Designing a minibinder against phosphopantetheine adenylyltransferase

The target is phosphopantetheine adenylyltransferase from Eubacteriales.

Target sequence: MTTYVCPGSYDPVTSGHVDIIKRAMAHCDKLIIAVGDNSLKNSFFTLDEKIMFLKKVFKEYDKIEIESFTGLTVDFAEQKNASALVRGLRAVSDFEYEFQMAMLNKKLKPHVETIFMMANPDHSYISSGAVREFLKNNADITGLVPESIRQDMIALSNKKLMKNQE

Starting binder: MSEIEQIREEIRFLERALELLDSPYPLAVDGVKGYSEQQKEMLRIGAAFADDVNKEALKKAAQKLLDEARAELKEAEAAQ

A model of the two together, with the target as the first chain:
Amino acid sequence: MTTYVCPGSYDPVTSGHVDIIKRAMAHCDKLIIAVGDNSLKNSFFTLDEKIMFLKKVFKEYDKIEIESFTGLTVDFAEQKNASALVRGLRAVSDFEYEFQMAMLNKKLKPHVETIFMMANPDHSYISSGAVREFLKNNADITGLVPESIRQDMIALSNKKLMKNQE
Amino acid sequence: MSEIEQIREEIRFLERALELLDSPYPLAVDGVKGYSEQQKEMLRIGAAFADDVNKEALKKAAQKLLDEARAELKEAEAAQ
């Protein structure tokens, strides 16, 4: 049984994340979407909201499990008996950075590999940060996030922005 | 390669990794053709809000490894 972990903040999940996750599923028996829960970080969406979006997107994929974690991604992967972390690599990614981080993770947990999946060029400019900025400015996020969650995401964002005005 | 040289190589690796972890998530935006200025701006926004989860945990682990390697080097040098 081959298990992969796709770690990330998913604040929120994007079309880029979904493309990588769907392509990674073809190469393993189980894929865990691991949502980082860093208590010192002020995420735009709550942990529960981030997990809810992911569940809506992947509800029909039996291979997908969604979990939160704290601490090192390689410790979580080892606890789940995962053989690899999966990471998207974009044309603009800094290779030295990605290589050094993958090697550091390998040094920490030698049995956990890092697998890079090349991002679709049409998704290479999409990031959670860009989505959050578009939401804050009421800009159109069509194509940046899965259509199945787009309206729910806009509605939640609007509630958060109205709350901050109080 | 000698034991001391191996430890020094490990120290250099860990020092570089920590340097990279102390910097914003790097993107090579200016060197990539085929993107509009709007797309490049979206990439810079994304870089400012890096999605490199648990970076602080990784920094702590790398620093611990570096401290251990430096102590190991001192012992190996003293044994010569």

Every structure and binding outcome here is a computed prediction, with no affinity measurement behind it.

1. Problem: What do F13Y and A17R, both in helix 1, do to the starting binder? Solution: Predicted affinity falls sharply. Binder Phe13 originally lies against target Gln100, Met103, Leu104 and Lys107, while Ala17 grazes target Met101 and Leu104. The variant has no reliable modelled placement, but a hydroxyl and a bulky charge plausibly suit this greasy patch poorly.

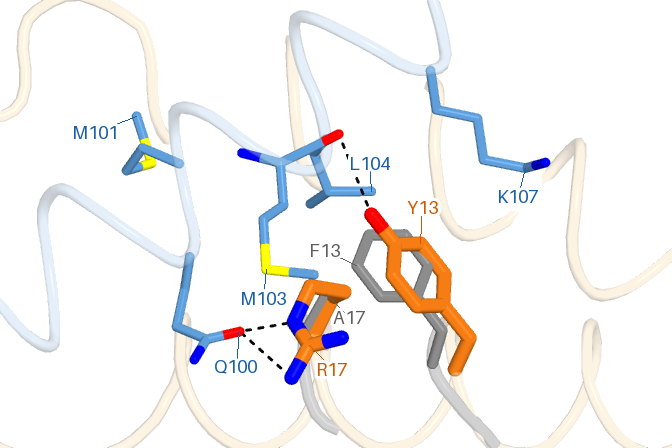
F13Y and A17R, with old side chains gray, new ones orange, and target Gln100, Met101, Met103, Leu104 and Lys107 blue. In every panel, a dashed line is a polar contact in that particular model; the discussion ignores those that don't recur across predictions.

2. Problem: How does the binder fare with L21D in helix 1 and N54T in helix 3? Solution: It comes out far behind in the prediction, with no trustworthy pose. Leu21 had touched target Met101, and Asn54 had hydrogen-bonded to the backbone of target Gly71. Aspartate may put charge against a nonpolar surface, and threonine may not reach that backbone.

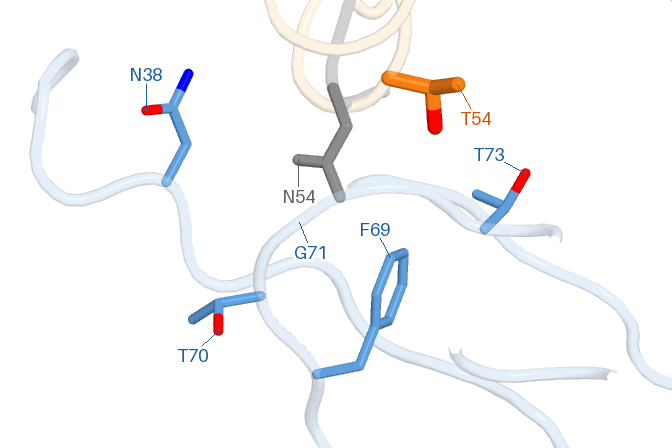
N54T near target Phe69, Gly71 and Thr73.

3. Problem: What follows from A17M in helix 1 and A28Y in the loop after it? Solution: Predicted affinity falls. Met17 rests on target Gln100, Met101 and Leu104, where alanine made little contact. Tyr28 keeps a backbone hydrogen bond with target Val92 and adds a bond to Asp94. Binder Val53 loses target Phe69, but the contacts do not clearly explain the decline.

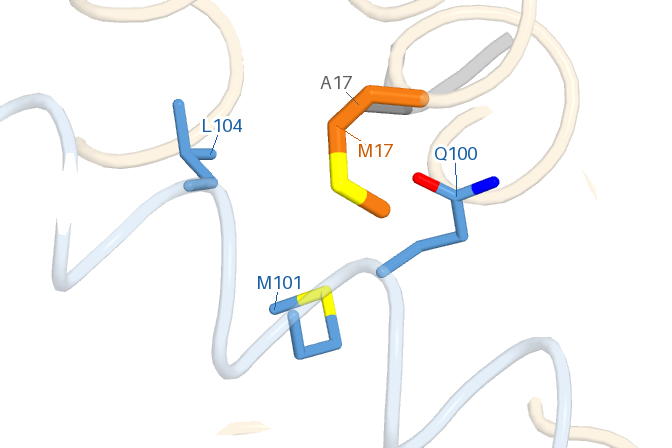
A17M beside target Gln100, Met101 and Leu104.

4. Problem: Where do Q39Y in helix 2 and L65I in helix 3 leave the design? Solution: Far behind in the prediction, and without a dependable complex. Gln39 had met target Tyr125, and Leu65 target Lys107 and Leu108. The larger ring or isoleucine's branching near the backbone could spoil the fit.

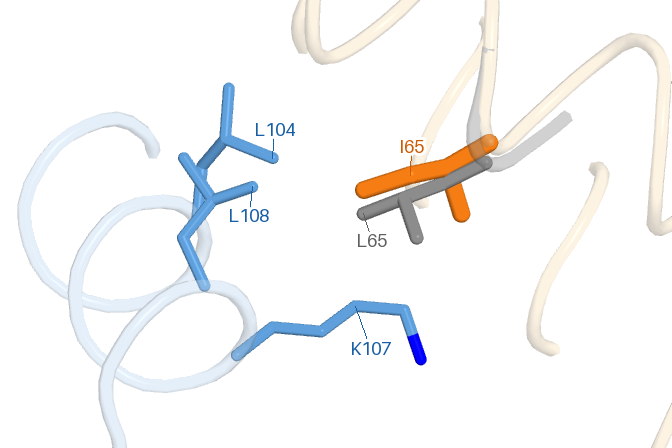
L65I near target Leu104, Lys107 and Leu108.

5. Problem: What happens with R16E in helix 1 and A57K in helix 3? Solution: Predicted affinity falls steeply, and the binder's placement becomes uncertain. Arg16 had formed a salt bridge with target Glu96, which glutamate would be expected to repel. Ala57 had nestled against target Gly71 and Leu72, where lysine may lack room.

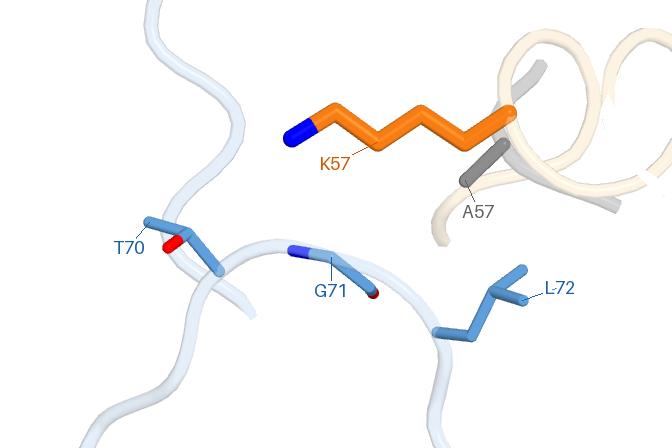
A57K beside target Thr70, Gly71 and Leu72.

6. Problem: What is the effect of L27A in the first loop with M42K in helix 2? Solution: The pair comes out behind in the prediction. Leu27 had covered target Val92, and Met42 target Tyr125, Phe134 and Leu144. Neither replacement keeps a stable contact, and binder Tyr25 loses its hydrogen bond to target Glu98. Lost hydrophobic packing is a likely cost.

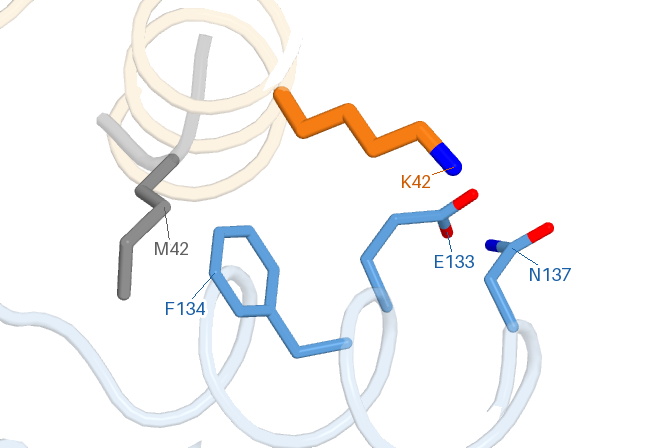
M42K near target Glu133, Phe134 and Asn137, with the old binder laid onto the new pose.

7. Problem: How do L21M in helix 1 and L65W in helix 3 compare with the leucines? Solution: Predicted affinity falls a long way. The leucines had met target Met101, Lys107 and Leu108, and no convincing complex emerges without them. Both replacements remain hydrophobic, which suggests that shape matters at one or both sites.

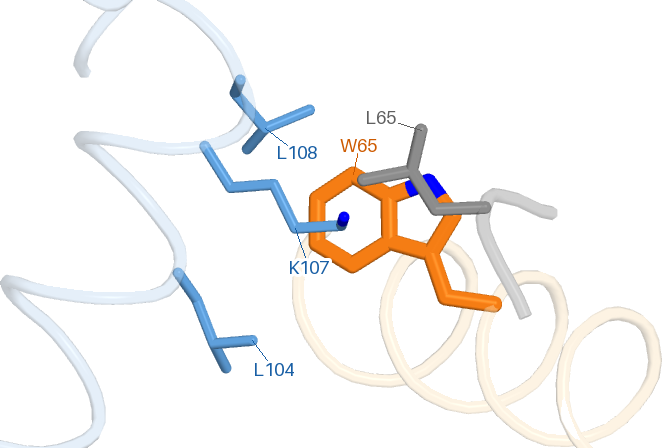
L65W near target Leu104, Lys107 and Leu108.

8. Problem: What comes of A17W in helix 1 and L43V in helix 2? Solution: This step lands far behind in the prediction, its pose unresolved. Tryptophan may overfill the space alanine leaves beside target Met101 and Leu104. Valine may fall short of target Val92 and Tyr125, which Leu43 had reached.

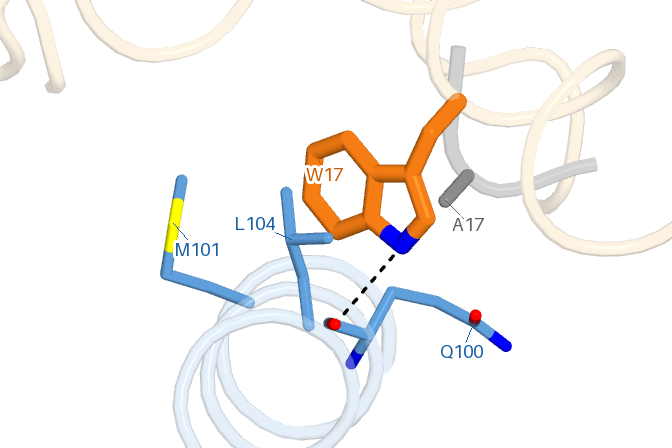
A17W beside target Gln100, Met101 and Leu104.

9. Problem: What about F49K at the end of helix 2 and A50D in the adjoining loop? Solution: Predicted affinity rises, and this design succeeds the start as the running best. Phe49 had leaned on target Gly129 and Glu133, whereas Lys49 forms a salt bridge with Glu133. Ala50 had no lasting partner, but Asp50 hydrogen-bonds to the backbone of target Ser128 and Gly129 and pairs with Arg132. Complementary charges seem to suit this polar patch, although neither replacement is tested alone.

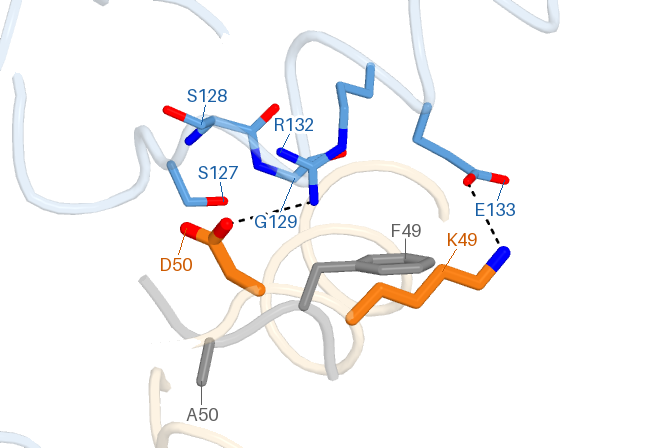
F49K and A50D with target Ser127, Ser128, Gly129, Arg132 and Glu133.

10. Problem: With Lys49 and Asp50 carried forward, what do Y35D in the first loop and A61V in helix 3 bring? Solution: A large fall in predicted affinity. The pose shifts, and Asp35 offers a hydrogen bond to target Tyr125 where the ring had contacted both Tyr125 and Phe134. Val61 retains alanine's contact with target Leu108 but not Leu72. Lost aromatic packing or added bulk could be responsible.

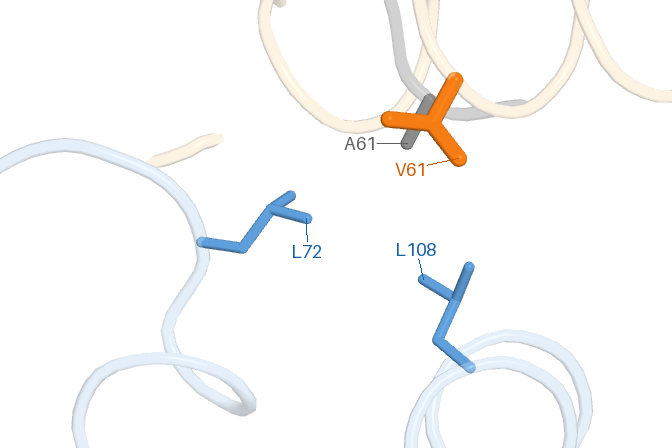
A61V with target Leu72 and Leu108.

11. Problem: How does the running best respond to P26Y in the first loop and G46N in helix 2? Solution: The variant comes out far behind in the prediction. Tyr26 gives up proline's contacts with target Ser93 and Tyr97. Asn46 hydrogen-bonds to the backbone of target Gly129 and presses on Glu133, both only brushed by glycine. Binder Lys49 loses its salt bridge, perhaps because asparagine gets in the way.

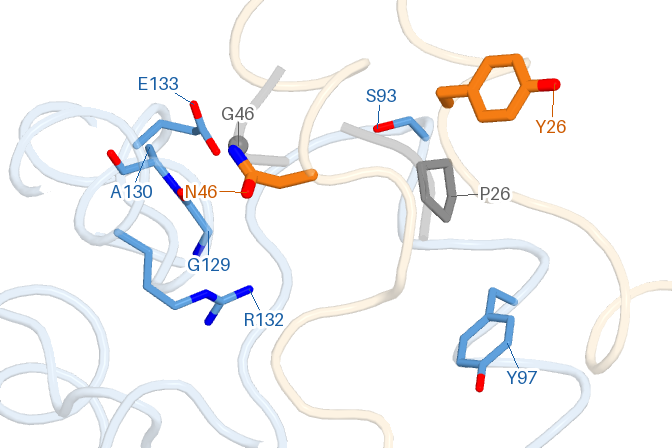
G46N and P26Y with target Ser93, Tyr97, Gly129 and Glu133.

12. Problem: What if helix 1 takes F13V and R16Y? Solution: Predicted affinity falls heavily. Val13 only skims target Gln100, where phenylalanine had also covered Met103, Leu104 and Lys107. Tyr16 touches target Glu96 and Gln100, exchanging arginine's salt bridge for a hydrogen bond. Those contacts probably cannot make up for the missing hydrophobic cover and charge pairing.

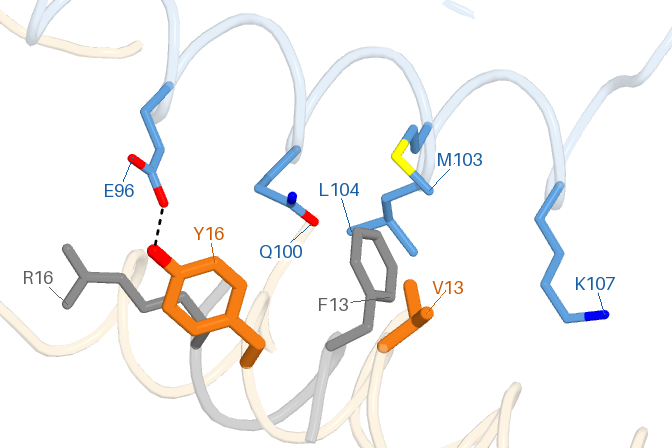
F13V and R16Y with target Glu96, Gln100, Met103, Leu104 and Lys107.

13. Problem: Which way do Y25F in the first loop and L43R in helix 2 move the design? Solution: They put it far behind in the prediction. Phe25 lacks the hydroxyl that bonded to target Glu98, and it also leaves target Tyr97. Arg43 keeps leucine's contact with target Tyr125 and bonds to the backbone of Ser124, but loses Phe134. Either loss may outweigh the new bond.

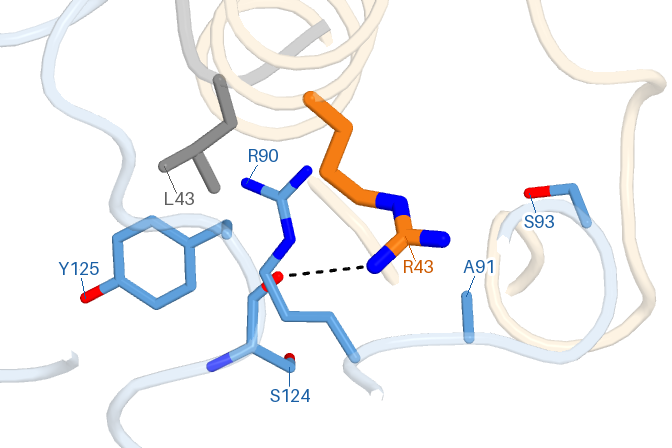
L43R near target Arg90, Ser124 and Tyr125, with the old binder laid onto the new pose.

14. Problem: What results from Q39A in helix 2 and E56V in helix 3? Solution: Predicted affinity falls. Ala39 touches target Tyr125, whereas Gln39 in the running best meets target Phe134. Binder Val32 and Tyr35 also leave target Tyr125, so rearranged packing may contribute. Position 56 has no persistent partner before or after, leaving any effect there unexplained.

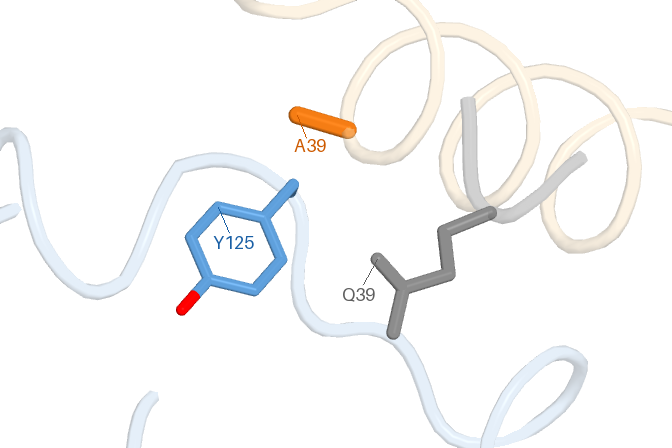
Q39A beside target Tyr125, with the old binder laid onto the new pose.

15. Problem: How do E10W in helix 1 and D52M in the second loop fare? Solution: They come out behind in the prediction. Trp10 lies against target Lys107 without glutamate's salt bridge. Met52 still touches target Tyr97, but loses aspartate's hydrogen bond to it and the salt bridge with target Arg87. Nonpolar contact appears a poor substitute at one or both sites.

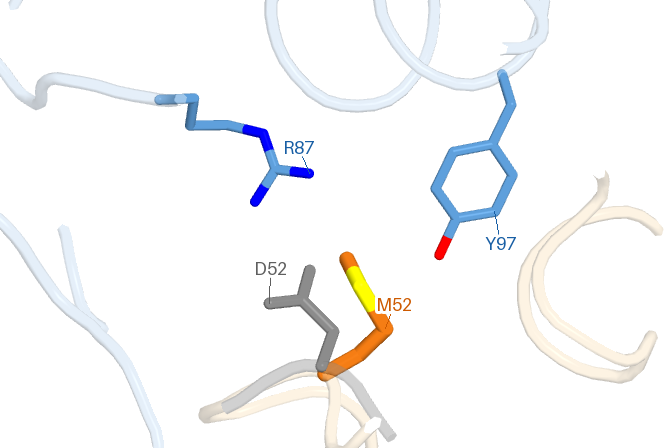
D52M with target Arg87 and Tyr97.

16. Problem: What do Y35F in the first loop and N54Q in helix 3 change? Solution: The design comes out ahead in the prediction and becomes the running best. Phe35 preserves the ring contacts with target Tyr125 and Phe134, suggesting that the hydroxyl is dispensable. The longer Gln54 hydrogen-bonds to target Asn105 in place of asparagine's contacts with target Phe69 and Gly71. Either replacement could supply the gain, which comes even though binder Asp50 loses its salt bridge with target Arg132.

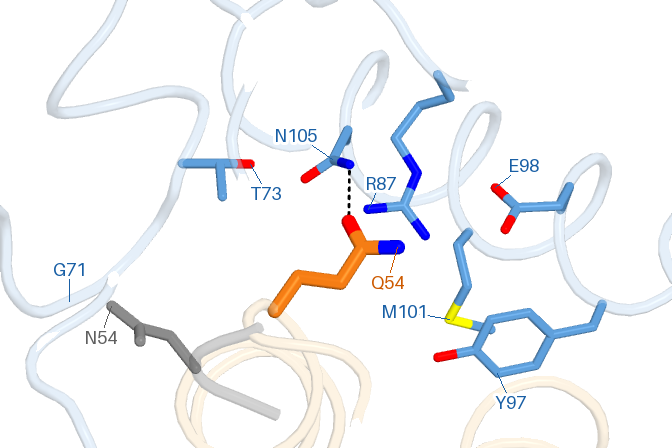
N54Q among target Gly71, Thr73, Met101 and Asn105.

17. Problem: With Phe35 and Gln54 also retained, what follows from L27A in the first loop and A57L in helix 3? Solution: Predicted affinity falls sharply. Ala27 loses leucine's contact with target Arg90, while Leu57 meets target Gly71 and Leu72 as alanine did. Binder Asp52 loses its bonds to target Arg87 and Tyr97, possibly because the added bulk displaces the second loop.

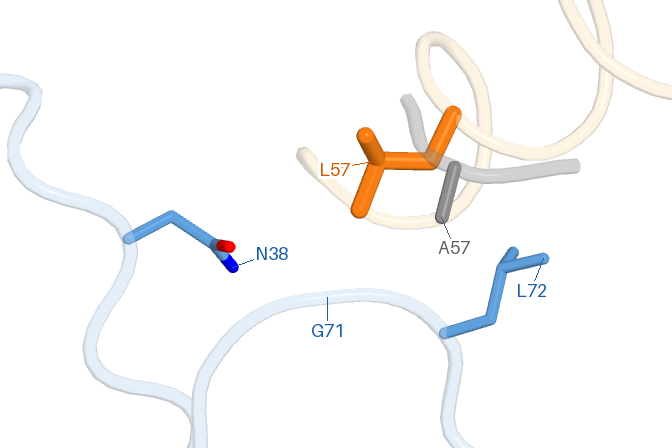
A57L near target Asn38, Gly71 and Leu72.

The best design overall comes from step 16. It carries Y35F, F49K, A50D and N54Q, has a confidently modelled interface, and comes out far ahead of the start in the prediction.

Final binder: MSEIEQIREEIRFLERALELLDSPYPLAVDGVKGFSEQQKEMLRIGAAKDDDVQKEALKKAAQKLLDEARAELKEAEAAQ

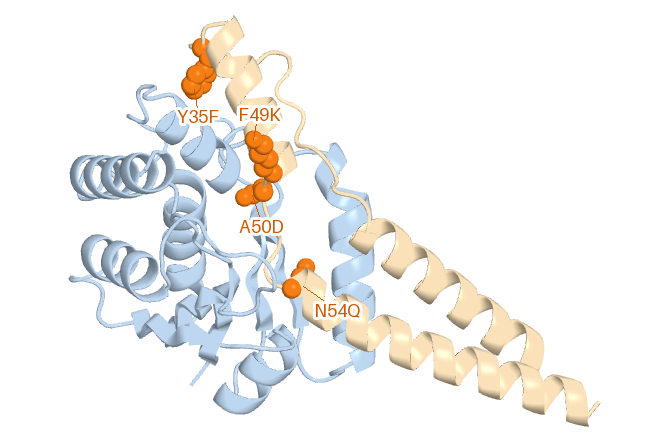
The final complex, with the target pale blue, the binder pale orange and side chains that differ from the start as orange spheres.

What does this target want from a binder? Since replacements come in pairs, preferences at single positions are inferences. The predictions favor well-fitted hydrophobic side chains along the target helix from Tyr97 to Leu108, supplied by binder Phe13, Leu20, Leu21, Leu58 and Leu65. A second cluster, binder Phe35, Met42 and Leu43, covers the patch around target Tyr125 and Phe134, and Leu27 adds contact from the first loop.

Around these patches, the predictions favor matched polar partners. Binder Glu10, Arg16, Lys49 and Asp52 pair with target Lys107, Glu96, Glu133 and Arg87, respectively. Binder Asp50 bonds to the backbone of target Gly129, and binder Gln54 reaches target Asn105.

They disfavor designs that shrink or charge the hydrophobic anchors, remove the charged partners, or enlarge binder Ala17, Gly46, Ala57 or Ala61, even when the larger side chain makes new contacts.